A tryptophan sits on one helix of our target, a DUF433 domain-containing protein, in a site that mixes oily side chains, acidic residues and loop backbone. Facing it is a minibinder of 64 residues and three helices.

The target: MNAKLVESLVQAIESLPPEDYALFQEQLATRSVQKTPGVCGGHARIRSTRIPIWTLISLQHQGADDNELLHNFPGLTPSDLTVARAYYASHAEEIDSAIADIHDSEVPGEEEKTSQILTITQN

The starting binder: NKIMIKLFIEMKRMIRKTKNEKIMDDYIESFLSLYSESKGVSLDSPQVLAARKELEEVKKETLN

The two are predicted to dock like this:
């Protein structure tokens, strides 16, 4: 642990003008996000996970709060959620399109069938 | 667990949207890895095997 280095970085970041702070956050989010062929269908994901950003955003749109996401995805951290939201803020069209493509069809009874499958394996 | 149910439904939709079997397999393995981690169980567990069986059925139906 290098607390002195961390303190210096915080002070430097706090001194940034608003436009430079925005650039810093954009670059940090970009470095924390990967698109890899053969992983999550090539969609943007948090670097250290197999969770696509569109998945996190879609679940949030369906009512999941941060505590629910962190509880259901043990490898996910609050920092990861911050990165996902920052990425979404700057790539909304990409993420919204991914969500829309997935949700353009509906299968009657799907939620009940899926619940039964997951309940059986839980019991 | 409503979150995992919603995620599972979204994965089925992803499989139905693609015509590429390799991409279908990528979706299946990605979800099962995530589900296994969420439940703290192995990929060989009854929970994961049941989920795999359902996703493989969706893949088979889509390829037909």
């Amino acid at each position: 642990m290098n607390a002195k280095l961390v303190e210096s970085l915080v002070q430097a970041i706090e001194s940034l003008p608003p436009e430079d702070y925005a650039l810093f956050q954009e670059q940090l989010a970009t470095r924390s996000v990967q698109k890899t062929p053969g992983v999550c269908g090539g969609h943007a994901r948090i670097r250290s996970t197999r969770i696509p950003i569109w998945t996190l955003i879609s679940l949030q749109h369906q009512g999941a709060d941060d505590n629910e996401l962190l509880h259901n995805f043990p490898g996910l951290t609050p920092s990861d959620l911050t990165v996902a939201r920052a990425y979404y803020a700057s790539h909304a069209e990409e993420i919204d399109s991914a969500i829309a493509d997935i949700h353009d069809s509906e299968v009657p009874g799907e939620e009940e069938k899926t619940s039964q499958i997951l309940t059986i394996t839980q019991n | 667990n409503k979150i995992m149910i919603k995620l599972f439904i979204e994965m089925k939709r992803m499989i139905r949207k693609t015509k590429n079997e390799k991409i279908m397999d990528d979706y299946i393995e990605s979800f099962l890895s995530l589900y296994s981690e969420s439940k703290g169980v192995s990929l060989d567990s009854p929970q994961v095997l049941a989920a795999r069986k359902e996703l493989e059925e969706v893949k088979k139906e889509t390829l037909n």

Nothing here is measured: the structures are predicted, and the effect of each substitution is inferred from how a model rates the interface. Each variant is built on the best design so far, the parent, and compared with it.

We begin with p.Met11Tyr in the binder's first helix, where methionine rests against that tryptophan, target Trp54. All told, the variant is predicted to bind more strongly, and it becomes the parent. The tyrosine only grazes target Arg50 and Pro52, so the contacts do not explain the gain.

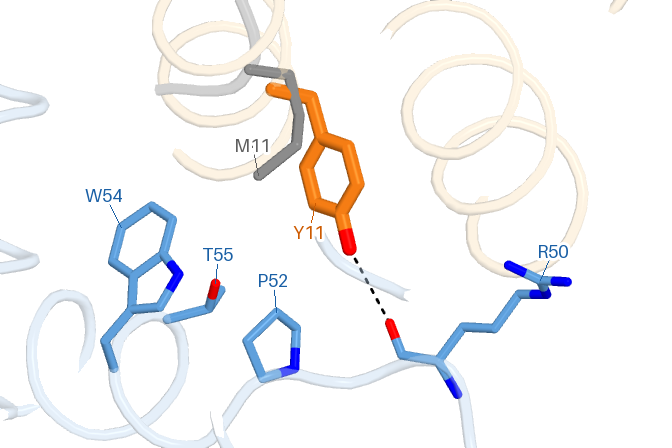
The p.Met11Tyr site, with the old side chain in gray, the new one in orange, and target Arg50, Pro52, Trp54 and Thr55 in blue. Each close-up shows one of several predicted models, with close polar atoms joined by dashes; the discussion ignores those that don't recur across predictions.

One turn along, p.Met14Lys replaces a methionine lying against target Trp54 and Ile102. Computationally, this binder compares very favorably with the parent, and Lys14 is carried forward. Lysine keeps those contacts, adding a salt bridge to target Asp101 and a hydrogen bond to the backbone of Ala98, while binder Tyr11 settles against Trp54. Lysine probably suits the spot because its carbon stem stands in for methionine and its charged tip reaches polar partners beyond.

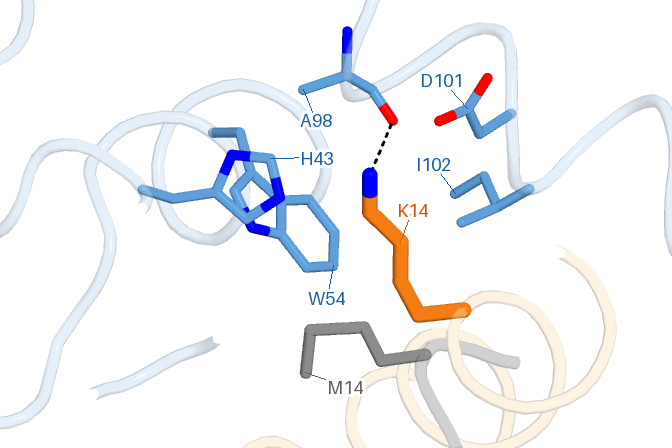
The p.Met14Lys site, with target Trp54, Ala98, Asp101 and Ile102.

In the second helix, p.Leu34Trp enlarges a leucine that touches target Arg50, Ile51 and Phe73. Scoring it predicts much poorer binding, so leucine stays. The tryptophan loses Arg50 but hydrogen-bonds to the backbone of target Asn72, and binder Phe8 parts from target Ile117. The ring may fit this parent awkwardly, though these shifts hardly account for so large a drop.

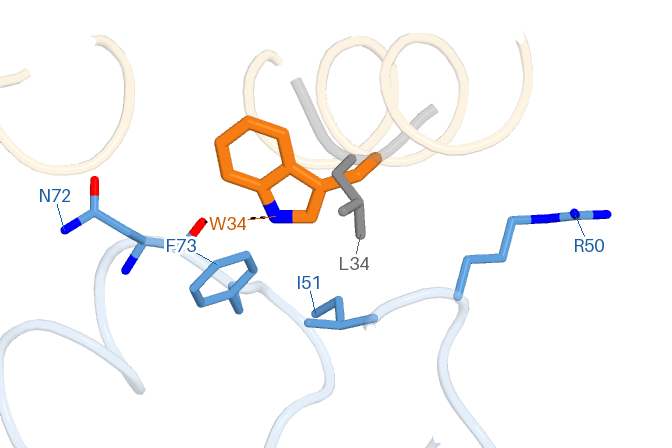
The p.Leu34Trp site, with target Arg50, Ile51, Asn72 and Phe73.

The substitution p.Arg13Lys alters a first-helix arginine that contacts target Ile102, Ser105 and Glu106 and pairs with Glu110. All told, the variant is expected to bind about as well as the parent, which is retained. Lysine stays against Ile102 and Ser105 and forms its salt bridge with Glu106, plausibly an even trade of acidic partners.

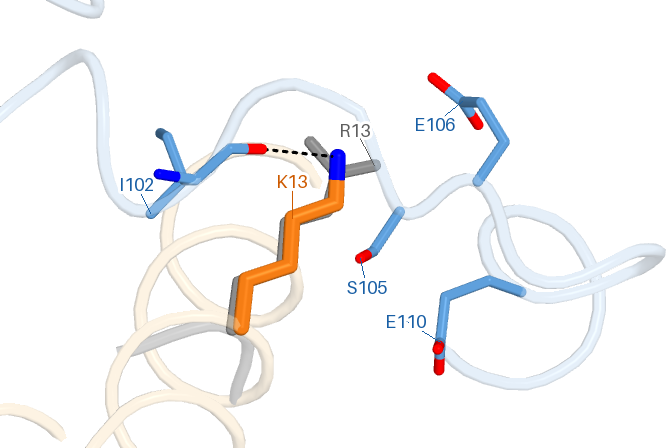
The p.Arg13Lys site, with target Ile102, Ser105, Glu106 and Glu110.

With p.Phe8Tyr, a hydroxyl is added to a first-helix ring that leans on target Thr114, Ile117 and Leu118. Computationally, binding is comparable, and phenylalanine remains. Tyrosine gives up Ile117 but still covers Thr114 and Leu118, which seems to be enough.

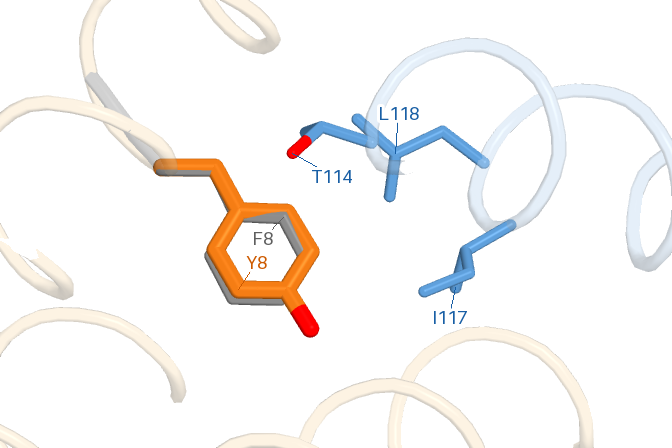
The p.Phe8Tyr site, with target Thr114, Ile117 and Leu118.

Next door, p.Ile9Leu moves the branch point of a side chain lying along target Glu110, Glu111 and Thr114. Scoring suggests essentially unchanged predicted binding, so the parent stands. Leucine touches the same residues, and this surface apparently accepts either shape.

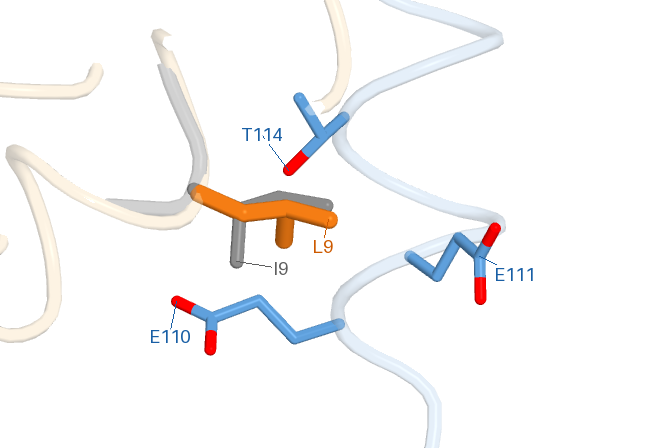
The p.Ile9Leu site, with target Glu110, Glu111 and Thr114.

On the binder's third helix, p.Glu54Gly removes a side chain that forms a salt bridge with target Lys113 and touches Ile117. All told, modelled binding is about the same, and the glutamate is kept. Glycine makes no lasting contact, which implies that the bridge is worth little. Exposed charges are often nearly as comfortable in water as with each other.

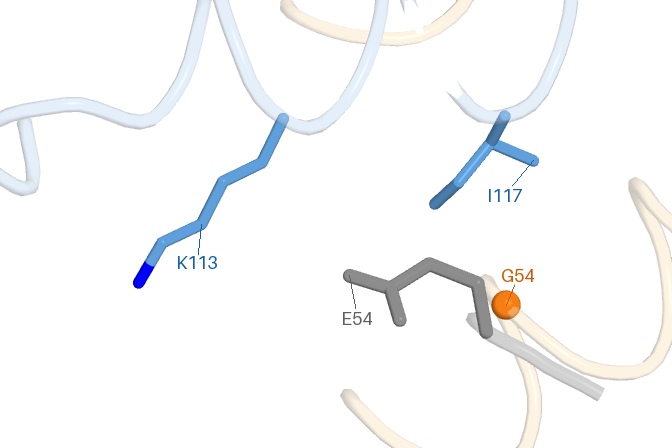
The binder's p.Glu54Gly site, with target Lys113 and Ile117.

One variant combines p.Ile5Ser and p.Tyr11Glu in the first helix. The isoleucine lies on target Thr114, Ser115 and Leu118, and the tyrosine on target Trp54. Computationally, it compares very unfavorably with the parent and is dropped. The model cannot place this binder with confidence. Swapping hydrophobic surface for water-loving groups is a likely cause, but the pair does not reveal each substitution's share.

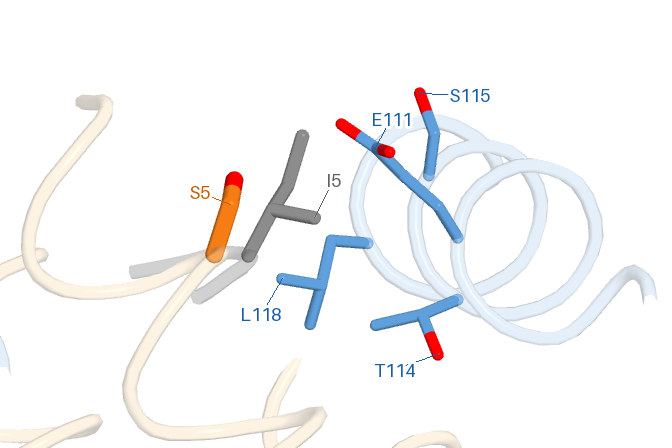
The p.Ile5Ser site, with the variant laid onto the parent's pose beside target Glu111, Thr114, Ser115 and Leu118.

In the second helix, p.Ser30Trp replaces a serine that touches target Cys40 and hydrogen-bonds to its backbone. Scoring predicts far poorer binding, and serine stays. The tryptophan spreads across target Val39, Cys40, Arg45, Arg50 and Pro52, but binder Arg13 loses its bonds to target Ser105 and Glu110, and binder Phe8 leaves Ile117. The bulky ring may act as a wedge, gaining local contact while unseating the first helix.

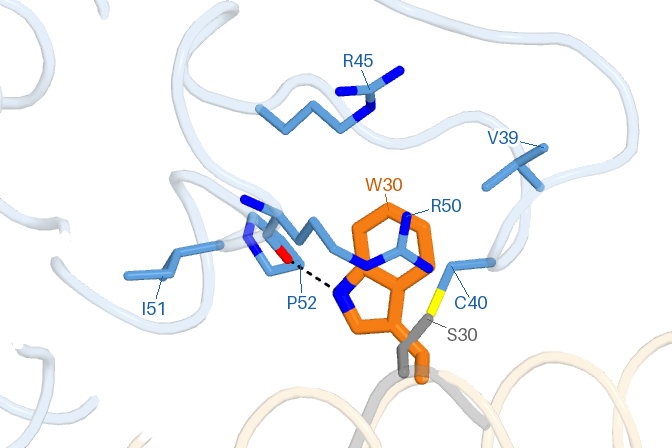
The p.Ser30Trp site, with target Val39, Cys40, Arg45, Arg50 and Pro52.

Another pair, p.Ile9Arg and p.Tyr11Ser, changes the isoleucine beside target Glu110, Glu111 and Thr114 and the tyrosine on target Trp54. All told, the variant is predicted to bind much more weakly and is set aside. No reliable bound arrangement emerges. Arginine looks a natural match for the glutamates, but any benefit may be swamped by lost packing at either position.

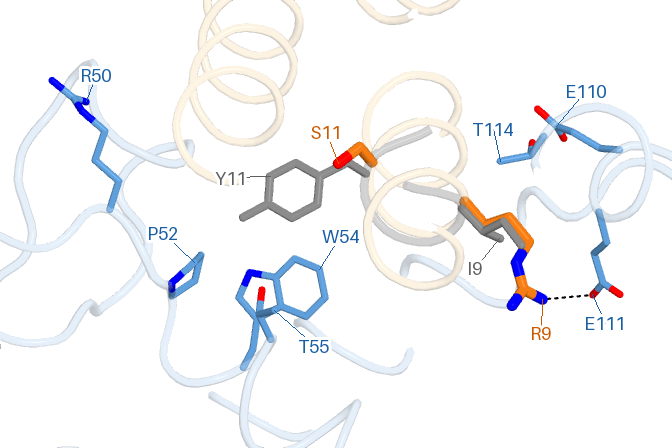
The p.Ile9Arg and p.Tyr11Ser sites, with target Trp54, Thr55, Glu110, Glu111 and Thr114.

At the binder's N-terminus, p.Asn1Val swaps a residue that just brushes target Asn72, Thr119 and Gln122. Computationally, binding compares unfavorably with the parent, which keeps its asparagine. Valine also skims Asn72 and Gln122, so the contacts offer little explanation. A polar residue may simply suit this chain end better.

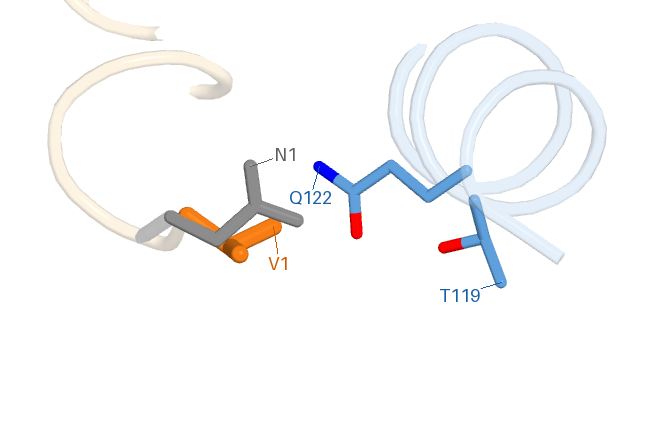
The p.Asn1Val site, with target Thr119 and Gln122.

With p.Tyr11Asn, the ring against target Trp54 is the only thing changed. Scoring predicts much poorer binding, and tyrosine is retained. The binder's placement becomes uncertain, as it does in the variants with glutamate or serine here. Position 11 seems to need a large side chain with nonpolar surface, which tyrosine and the original methionine both supply.

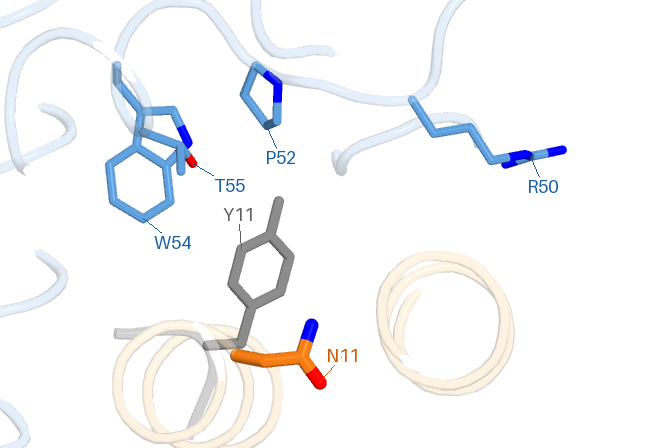
The p.Tyr11Asn site, with target Arg50, Pro52, Trp54 and Thr55.

Late in the second helix, p.Ser38Arg replaces a serine hydrogen-bonded to the backbone of target Asn72. All told, the variant is predicted to bind more strongly and takes over as parent. Arginine lies against target His71 and Asn72 and hydrogen-bonds to both. Its length probably lets it engage a polar patch that serine can reach only in part.

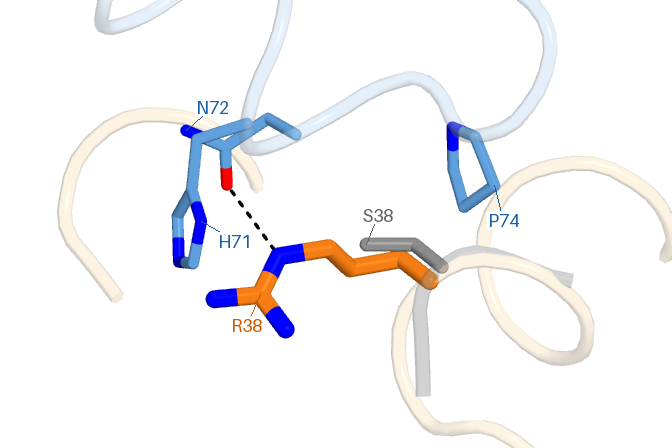
The p.Ser38Arg site, with target His71, Asn72 and Pro74.

The substitution p.Lys14Arg revisits the lysine that rests on target Trp54 and Ile102 and bonds to Ala98 and Asp101. Computationally, this binder falls far short of the parent, so Lys14 stays. Arginine preserves the packing and the backbone hydrogen bond but loses the Asp101 salt bridge, and binder Tyr11 loses a hydrogen bond to target Thr55. Charge alone appears insufficient, perhaps because arginine's broad, flat tip cannot sit where lysine's compact one does.

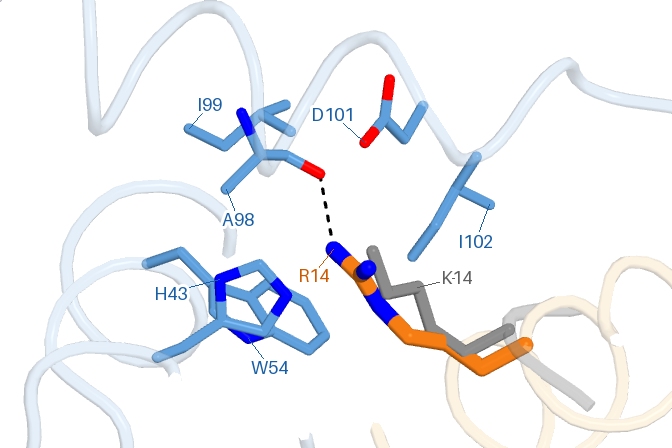
The p.Lys14Arg site, with target Trp54, Ala98, Asp101 and Ile102.

In the second helix, p.Tyr27Lys comes with p.Glu37Leu. The tyrosine covers target Cys40, Gly41 and His43 and hydrogen-bonds to the histidine, while the glutamate scarcely reaches target Pro74. Scoring the pair predicts far poorer binding, and neither is kept. Lys27 holds only the hydrogen bond, Leu37 settles on Pro74, and binder Arg13 slips off target Ile102 and Ser105. Losing the ring against the loop is a plausible cause, though neither substitution is tested alone.

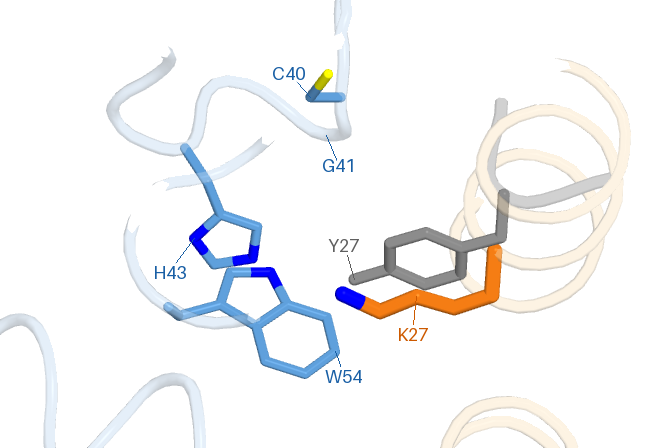
The p.Tyr27Lys site, with target Cys40, Gly41, His43 and Trp54.

Next, p.Asn1Ser is paired with p.Glu10Met. The terminal asparagine grazes target Asn72, while the first-helix glutamate lies against target Trp54 and Ile102 and hydrogen-bonds to Ser58 and Gln62. All told, modelled binding is stronger, and both enter the parent. Ser1 hydrogen-bonds to Asn72, and Met10 nestles among target Trp54, Thr55, Ser58, Leu59 and Ile102. Methionine may avoid the cost of burying a charge in an oily hollow, but the credit cannot be divided between the two.

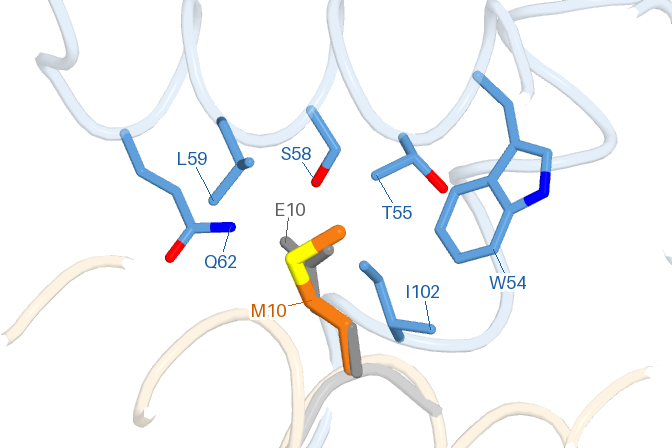
The p.Glu10Met site, with target Trp54, Thr55, Ser58, Leu59, Gln62 and Ile102.

On this parent, p.Leu34Trp is joined by p.Pro46Asn. The leucine touches target Ile51 and Phe73, and the third-helix proline only brushes target Thr121. Computationally, the variant binds comparably, so the parent is unchanged. Trp34 meets Phe73 and again bonds to the backbone of target Asn72, while Asn46 stays on the fringe. Tryptophan's earlier penalty seems to depend on context, whether that means Asn46 or the substitutions adopted since.

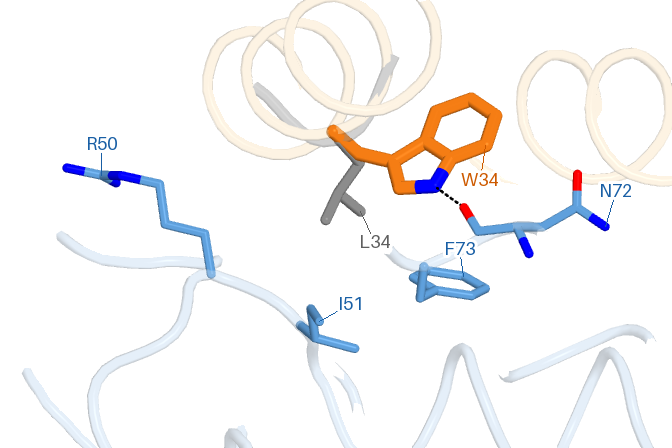
The p.Leu34Trp site in the paired variant, with target Arg50, Ili51, Asn72 and Phe73.

The best design carries p.Asn1Ser, p.Glu10Met, p.Met11Tyr, p.Met14Lys and p.Ser38Arg. It has a confidently modelled interface and is predicted to bind far better than the starting binder.

Its sequence: SKIMIKLFIMYKRKIRKTKNEKIMDDYIESFLSLYSERKGVSLDSPQVLAARKELEEVKKETLN

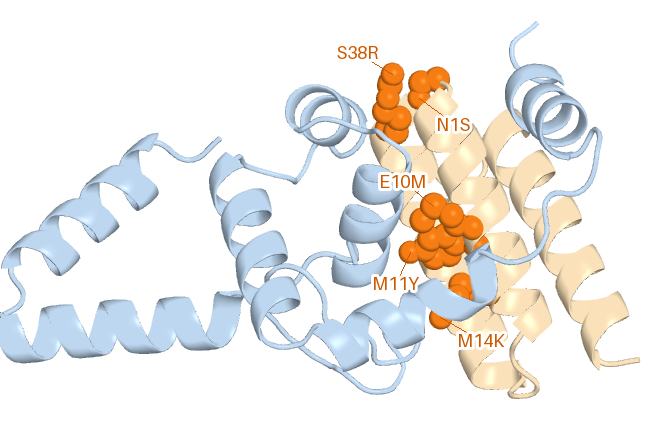
The whole final complex, with the target in pale blue, the binder in pale orange and the substituted side chains as orange spheres.

The predictions favor a binder whose first helix fits closely around target Trp54. That means tyrosine at binder position 11 and lysine at 14, where it can reach target Asp101. Methionine at 10 and serine at 1 are favored as a pair. In the second helix, the preference is for a small residue at 30, arginine at 38 against target His71 and Asn72, and probably an aromatic ring at 27, with leucine the dependable choice at 34. Binder positions 8, 9 and 13 accept close aromatic, aliphatic and basic relatives, respectively, and the binder's Glu54 appears dispensable.

The predictions disfavor small polar or acidic residues at 11, arginine at 14, tryptophan at 30 and valine at 1. On this target, new contacts seem to pay only when the first helix stays well seated.